Interviewer: A methionine, flexible and oily, lies among the strands of this binding site. The target is an ATP synthase F1 complex delta/epsilon subunit N-terminal domain-containing protein from unclassified Candidatus Saccharibacteria.

Its sequence is: MSPDQTMQVKVFAPFKVYYEGPAKSLSGVNDTGPFDILAGHKNFMSLLKPGELAVTTPDHREIKLPIKRGVMHVKADKITVFLDV

The starting minibinder, 92 residues long, is: SDETDEEIDELLDDIKDFMKKKKVTFKSFRKSYRKIFKDEKNKEAIFFMGLYIIGVIQGDDDILKDAVDFIKKNKIKVNLKNILKTLKKEFQ

Folding the sequences together gives this model.
Amino acid sequence: MSPDQTMQVKVFAPFKVYYEGPAKSLSGVNDTGPFDILAGHKNFMSLLKPGELAVTTPDHREIKLPIKRGVMHVKADKITVFLDV
Amino acid sequence: SDETDEEIDELLDDIKDFMKKKKVTFKSFRKSYRKIFKDEKNKEAIFFMGLYIIGVIQGDDDILKDAVDFIKKNKIKVNLKNILKTLKKEFQ
Repeated sequence: MSPDQTMQVKVFAPFKVYYEGPAKSLSGVNDTGPFDILAGHKNFMSLLKPGELAVTTPDHREIKLPIKRGVMHVKADKITVFLDV
Repeated sequence: SDETDEEIDELLDDIKDFMKKKKVTFKSFRKSYRKIFKDEKNKEAIFFMGLYIIGVIQGDDDILKDAVDFIKKNKIKVNLKNILKTLKKEFQ
């Protein structure tokens, strides 16, 4: 995976868009525990558990969001997260 | 759900075609969210149908395919007829 490779991340809730843009990583918690997603990650879909969802932007800022539940889709360097708030 | 895979596909296609015909947006979907899922008690049904609907809005065939495959493989019970009926009421 190249050092300049990023993902496109969209984090939604029914009444708010929390983030839409490029990211170097996304982390959270699912049934297997804490996870991290970077560019080149395998396709998967996962339910999210209560905890912190964190998006690291290409300029190294972190967007940290306490969440209850949600669903995440990862494919072809795109991540879509739909949250229950 | 008691629906066959073919019935699930047909209802999901009907939902997609209706949403495209009425040009449903993310903003209008968010406003109708509670009504669309009012009678859904299963959180998995809400989340994966929410993703399906987002996929339709964004024209993201990968999300559409993967959400459908997940619903079928895991036999997630979704009140698809009710969702379609409610969409038709909300976006008449």

What kind of evidence do we have?

Designer: The structures and all shifts in binding come from computation, not measurement.

Interviewer: What does threonine in place of Phe70 do, in the binder's fourth helix?

Designer: Computed binding holds steady. The ring rests against that methionine, the target's Met45, while threonine only grazes it, so the full contact seems dispensable here. The starting design remains the running best.

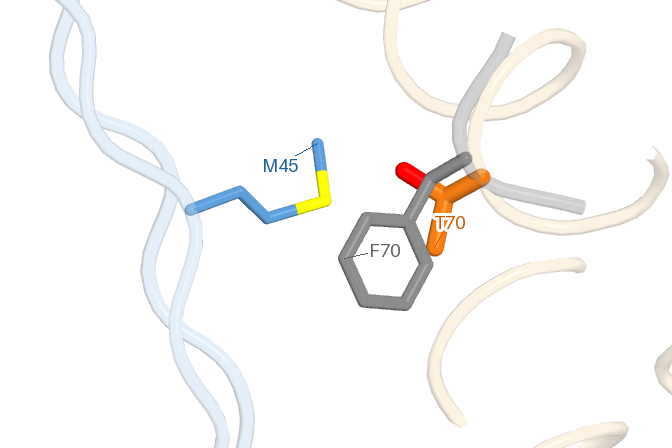
Threonine (orange) in place of Phe70 (gray), with the target's Met45 in blue. In every panel, a dashed line is a polar contact in that particular model; the discussion ignores those that don't recur across predictions.

Interviewer: And tyrosine in place of Phe26, in the second helix?

Designer: It is predicted to be harmless. Tyrosine keeps the contact with the target's Phe12, reaches Val17, and hydrogen bonds to the backbone of Ala13 and Lys16. These additions bring no clear advantage, and the mutation is not kept.

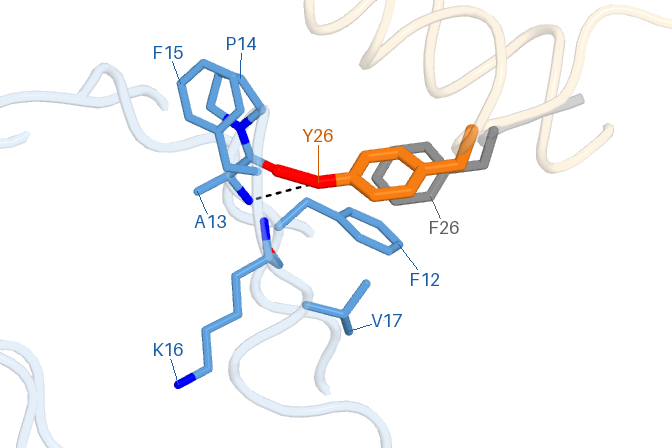
Tyrosine in place of Phe26, with target residues Phe12 through Val17.

Interviewer: What about threonine in place of Leu51, in the third helix?

Designer: Computed binding goes down. Leucine nestles against the target's Met45 and Val71, whereas threonine's placement is uncertain. A shorter, partly polar side chain probably covers that hydrophobic patch poorly.

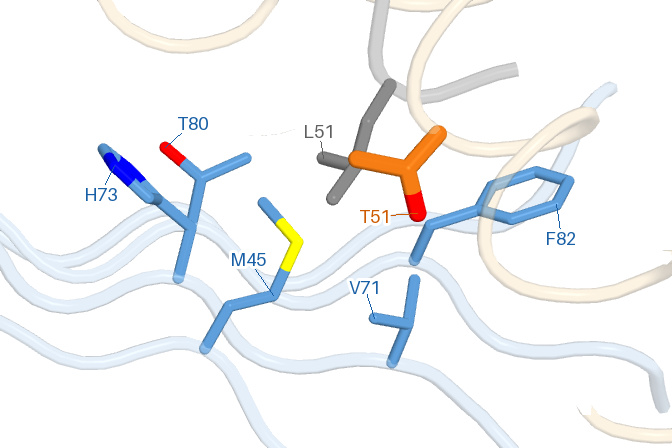
Threonine in place of Leu51, near the target's Met45, Val71 and Phe82.

Interviewer: Glycine in place of Asp62, in the fourth helix?

Designer: The prediction is essentially unchanged. Aspartate forms a salt bridge with the target's Lys75, while glycine just brushes Lys75 and His73. New contacts elsewhere, including a hydrogen bond from binder Arg30 to the backbone of target Phe15, may compensate. Aspartate stays.

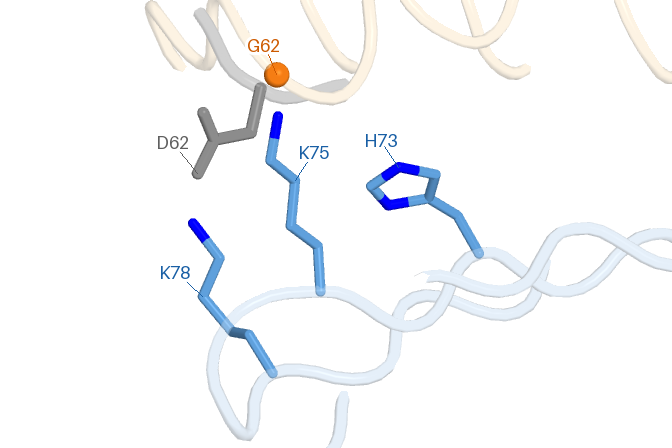
Glycine in place of Asp62, with the target's His73, Lys75 and Lys78.

Interviewer: How does isoleucine in place of Glu44 fare, in the third helix?

Designer: Computed binding stays level. Either side chain leans on the target's Leu47, so making this contact more hydrophobic appears to offer little.

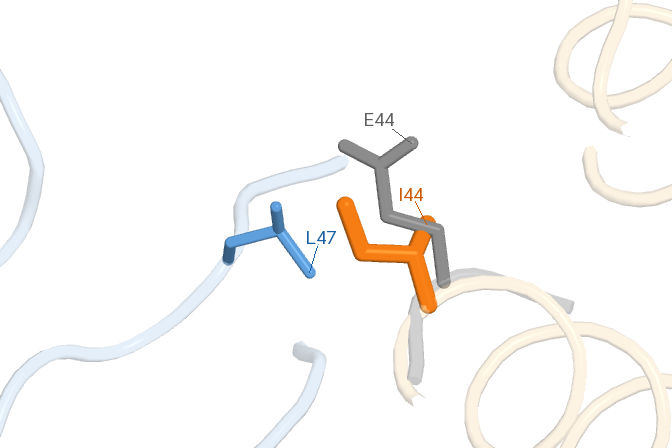
Isoleucine in place of Glu44, beside the target's Leu47.

Interviewer: And serine in place of Leu51?

Designer: That is predicted to destabilize the complex severely. Where leucine meets the target's Met45 and Val71, serine cannot be placed reliably. It has even less nonpolar surface than threonine and costs more, which suggests this position needs hydrophobic bulk.

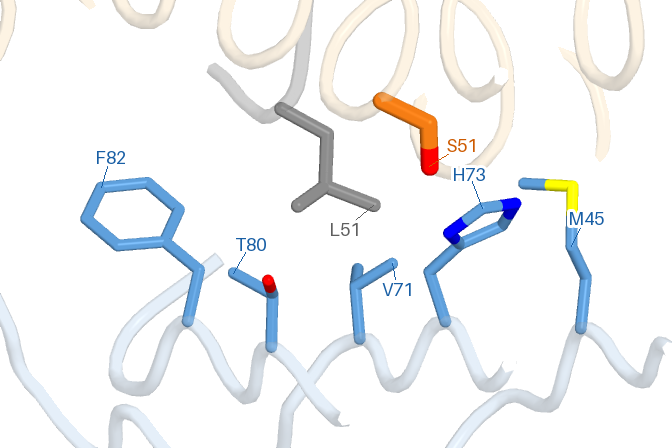
Serine in place of Leu51, near the target's Met45, Val71 and Phe82.

Interviewer: What about threonine in place of Phe47, a helical turn earlier?

Designer: Computed binding goes up sharply, and this variant becomes the running best. Phenylalanine lies across the target's Arg69, Gly70, Val71 and Asp84; threonine sits against Gly70, Val71 and Phe82. The binder's Phe29 and Leu51 also reach the target's Phe82, and Leu51 meets its Thr80. My inference is that the ring is too bulky here, and a compact residue lets the surrounding surfaces settle together.

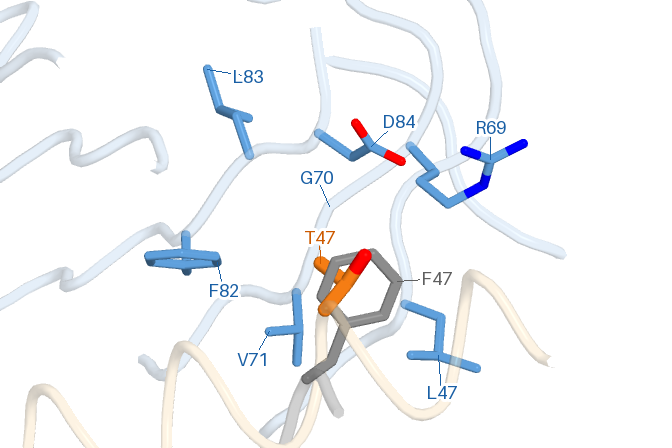
Threonine in place of Phe47, with the target's Arg69, Gly70, Val71, Phe82 and Asp84.

Interviewer: With that carried forward, what does valine in place of neighboring Phe48 do?

Designer: It is predicted to be helpful, and joins the running best. With Thr47 present, the ring at 48 only skims the target's Val71. Valine lightly touches Met45, Leu47 and Val71, and binder Thr47 gains contact with target Arg69. Shedding an underused ring may ease the fit, though such faint contacts don't settle the reason.

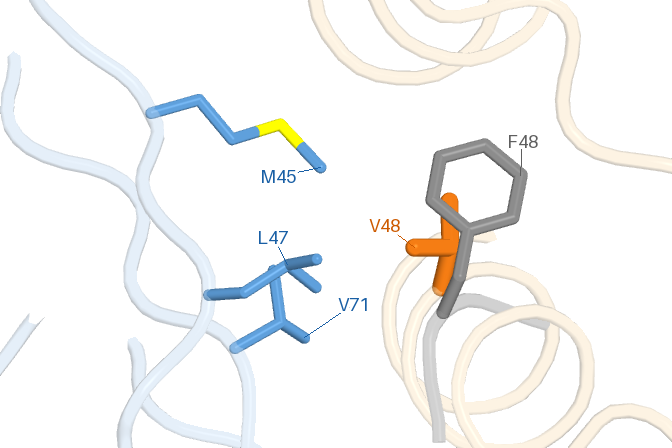
Valine in place of Phe48, with the target's Met45, Leu47 and Val71.

Interviewer: And proline in place of Thr47?

Designer: Proline is predicted to stabilize the complex, so it is carried forward with Val48. Like threonine in this background, it meets the target's Arg69, Gly70 and Val71. Other contacts shift: binder Ile46 gains target Asp84, for instance, while binder Leu51 loses target Thr80. Proline often disrupts helices, but here its rigid ring may favor a suitable local shape. The contacts alone don't explain the gain.

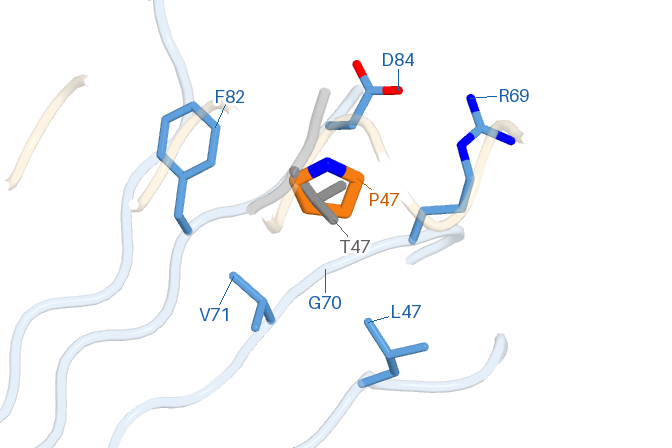
Proline in place of Thr47, with the target's Arg69, Gly70, Val71 and Asp84.

Interviewer: Histidine in place of Lys43, in the same helix?

Designer: The predicted effect is neutral. Both residues lie against the target's Arg69. Removing a positive charge beside arginine could relieve repulsion, but no benefit shows, and lysine stays.

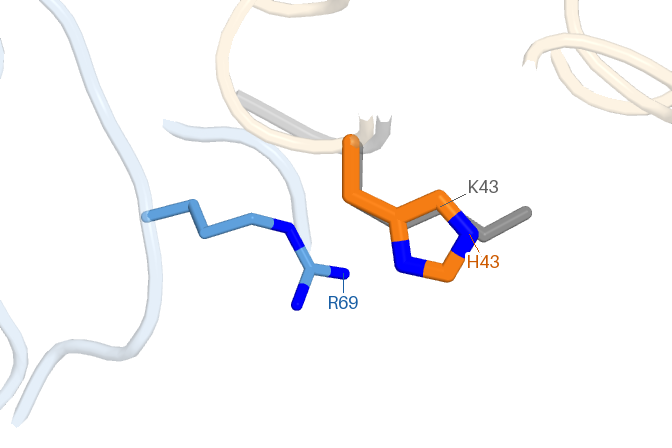
Histidine in place of Lys43, beside the target's Arg69.

Interviewer: What happens with aspartate in place of Glu44?

Designer: Computed binding hardly moves. The shorter acid still touches the target's Leu47 but gives up glutamate's salt bridge to Lys49. That pairing seems to contribute little, as is common when water competes for the charges.

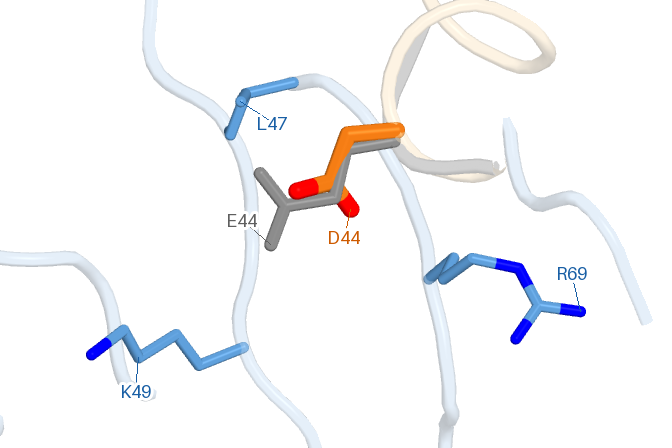
Aspartate in place of Glu44, with the target's Leu47, Lys49 and Arg69.

Interviewer: And alanine in place of Pro47?

Designer: This mutation is predicted to be harmful. Alanine retains the target's Gly70 and Val71 but loses Arg69. Smallness alone is apparently insufficient: proline may fill the space more fully without the crowding of phenylalanine. The running best keeps it.

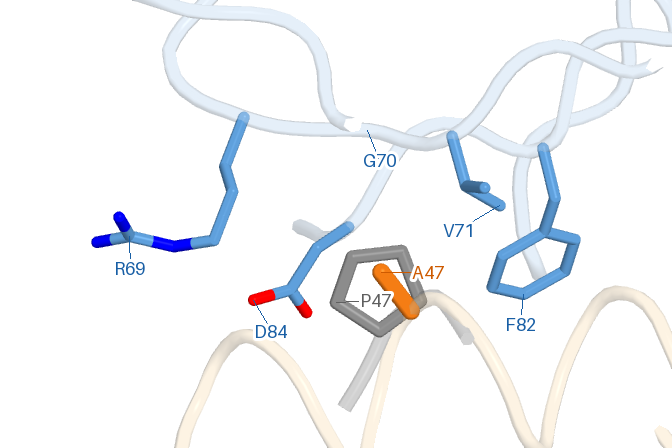
Alanine in place of Pro47, near the target's Arg69, Gly70 and Val71.

Interviewer: Back in the second helix, what about leucine in place of Phe26?

Designer: It comes out as harmless in the prediction. The ring touches the target's Phe12 and Pro14, while leucine makes no lasting contact with the target. This position probably bears little of the load.

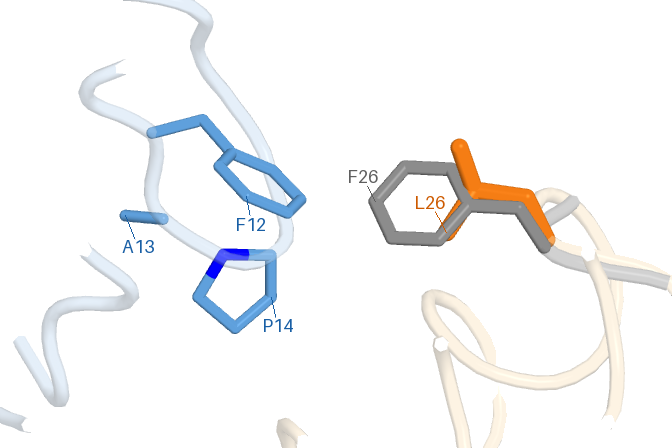
Leucine in place of Phe26, with the target's Phe12, Ala13 and Pro14.

Interviewer: Leucine in place of Ile54, in the third helix?

Designer: Computed binding is much the same. Isoleucine spans the target's Phe12 and Phe82, and leucine reaches only Phe12. The binder's Phe29 picks up Phe82, perhaps offsetting the loss. Isoleucine stays.

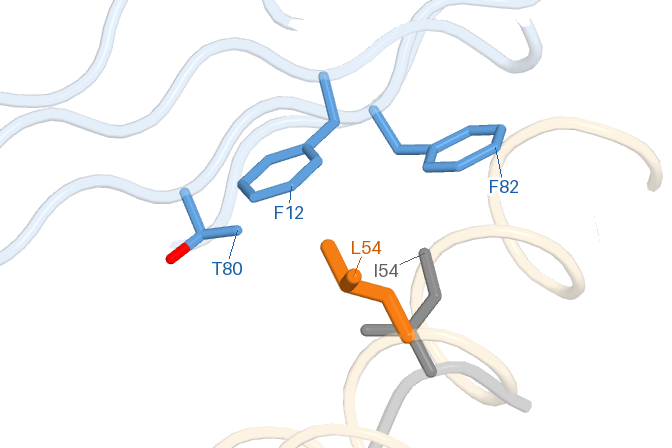
Leucine in place of Ile54, with the target's Phe12, Thr80 and Phe82.

Interviewer: What does arginine in place of Phe70 do?

Designer: Computed binding goes down steeply. In the running best, the ring covers the target's Met45, Ser46 and Leu47. Arginine still touches Met45 and Leu47 and hydrogen bonds to the Met45 backbone, but binder Glu44 loses its contact with Leu47. Since threonine is tolerated here, albeit in the starting design, the likelier problem is a long, charged side chain on a nonpolar patch, more than the missing ring.

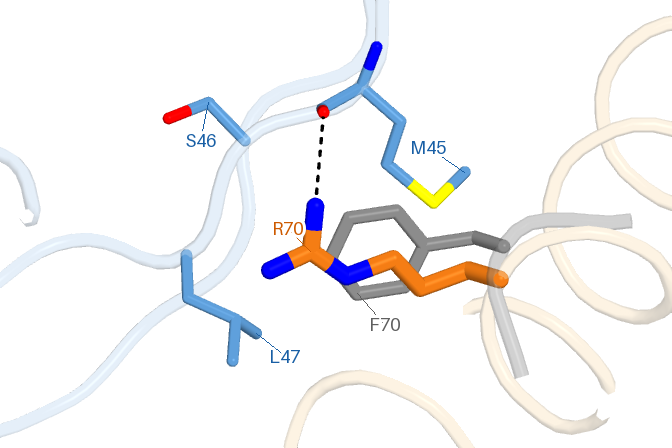
Arginine in place of Phe70, with the target's Met45, Ser46 and Leu47.

Interviewer: And lysine in place of Arg34, in the second helix?

Designer: The complex is predicted to be about as stable as before. Arginine hydrogen bonds to the backbone of the target's Val85, and lysine finds no consistent partner, so that bond looks optional.

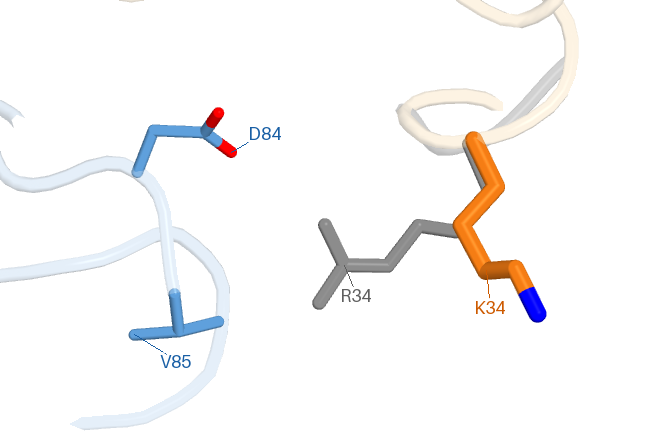
Lysine in place of Arg34, with the target's Asp84 and Val85.

Interviewer: Next door, how does phenylalanine in place of Tyr33 fare?

Designer: It is predicted to be harmless, with no gain to keep. The ring still rests on the target's Pro14 and Phe82. Removing the hydroxyl removes a hydrogen bond to the target's Asp84, at no apparent cost.

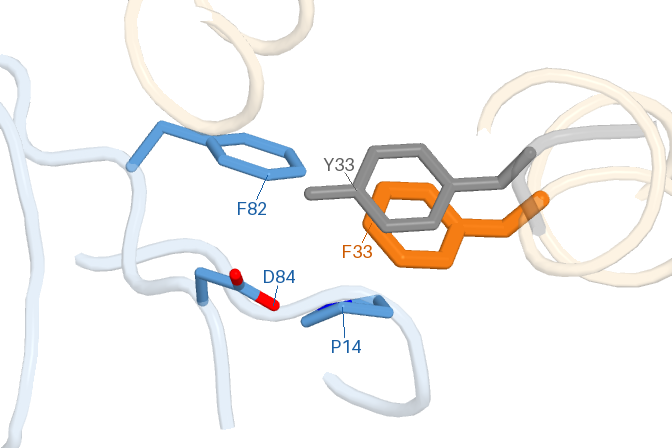
Phenylalanine in place of Tyr33, with the target's Pro14, Phe82 and Asp84.

Interviewer: And glutamate in place of Tyr33?

Designer: Glutamate is predicted to destabilize the complex. It keeps the target's Pro14 but loses both Phe82 and the bond to Asp84. Phenylalanine manages without that bond, so the cost probably comes from losing the ring, from bringing a negative charge near Asp84, or both.

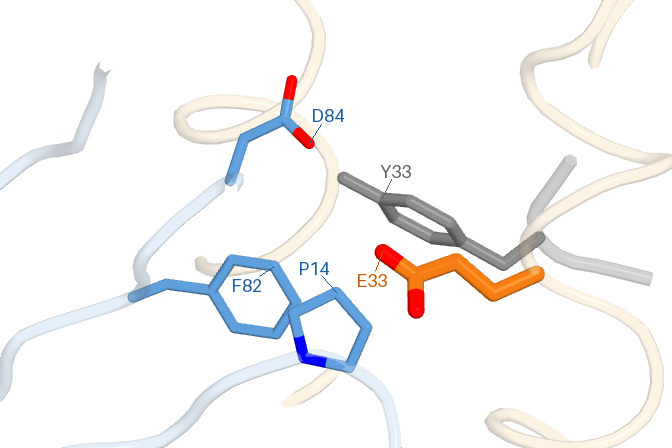
Glutamate in place of Tyr33, with the target's Pro14, Phe82 and Asp84.

Interviewer: What about arginine in place of Phe26?

Designer: Computed binding shows no real change. Arginine keeps the target's Phe12, loses Pro14, and hydrogen bonds to the Ala13 backbone, while approaching the similarly charged Lys10. These effects may cancel, or each may be small. Phenylalanine stays.

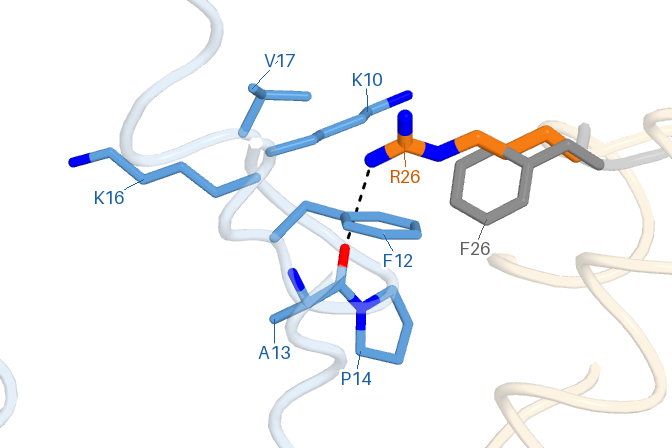
Arginine in place of Phe26, near the target's Lys10, Phe12, Ala13 and Pro14.

Interviewer: Which variant is best overall?

Designer: The one with proline in place of Phe47 and valine in place of Phe48. Its predicted binding is far better than the starting design's, and its interface is modelled with confidence.

Its sequence is: SDETDEEIDELLDDIKDFMKKKKVTFKSFRKSYRKIFKDEKNKEAIPVMGLYIIGVIQGDDDILKDAVDFIKKNKIKVNLKNILKTLKKEFQ

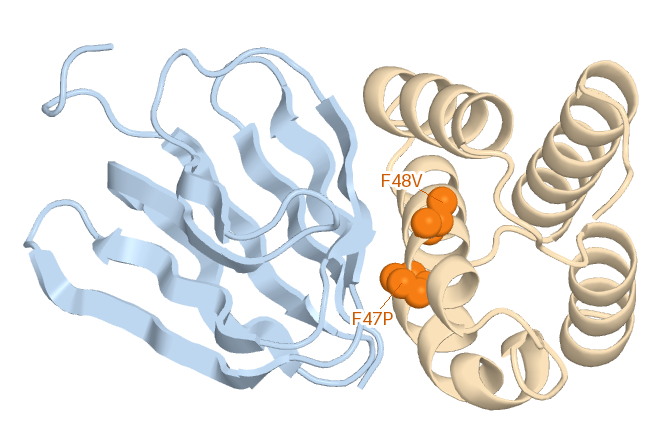
The whole complex, with the target pale blue, the binder pale orange, and the binder's Pro47 and Val48 side chains as orange spheres.

Interviewer: So what does this target want from a binder?

Designer: The predictions favor well-fitted hydrophobic cover for its strands. That means leucine at binder position 51, over the target's Met45 and Val71, and an aromatic ring at 33, against its Pro14 and Phe82. At 47, facing the target's Arg69 through Val71, they favor a compact residue, with proline the best of those tried, and at 48 they prefer valine to phenylalanine.

Binder positions 26, 34, 43, 44, 54 and 62 tolerate the mutations tried, and individual hydrogen bonds or salt bridges seem to matter little. The predictions argue against large rings at 47 and 48, trimming 47 to alanine, small polar residues at 51, glutamate at 33, and arginine at 70, where an uncharged side chain appears better suited to the target's Met45.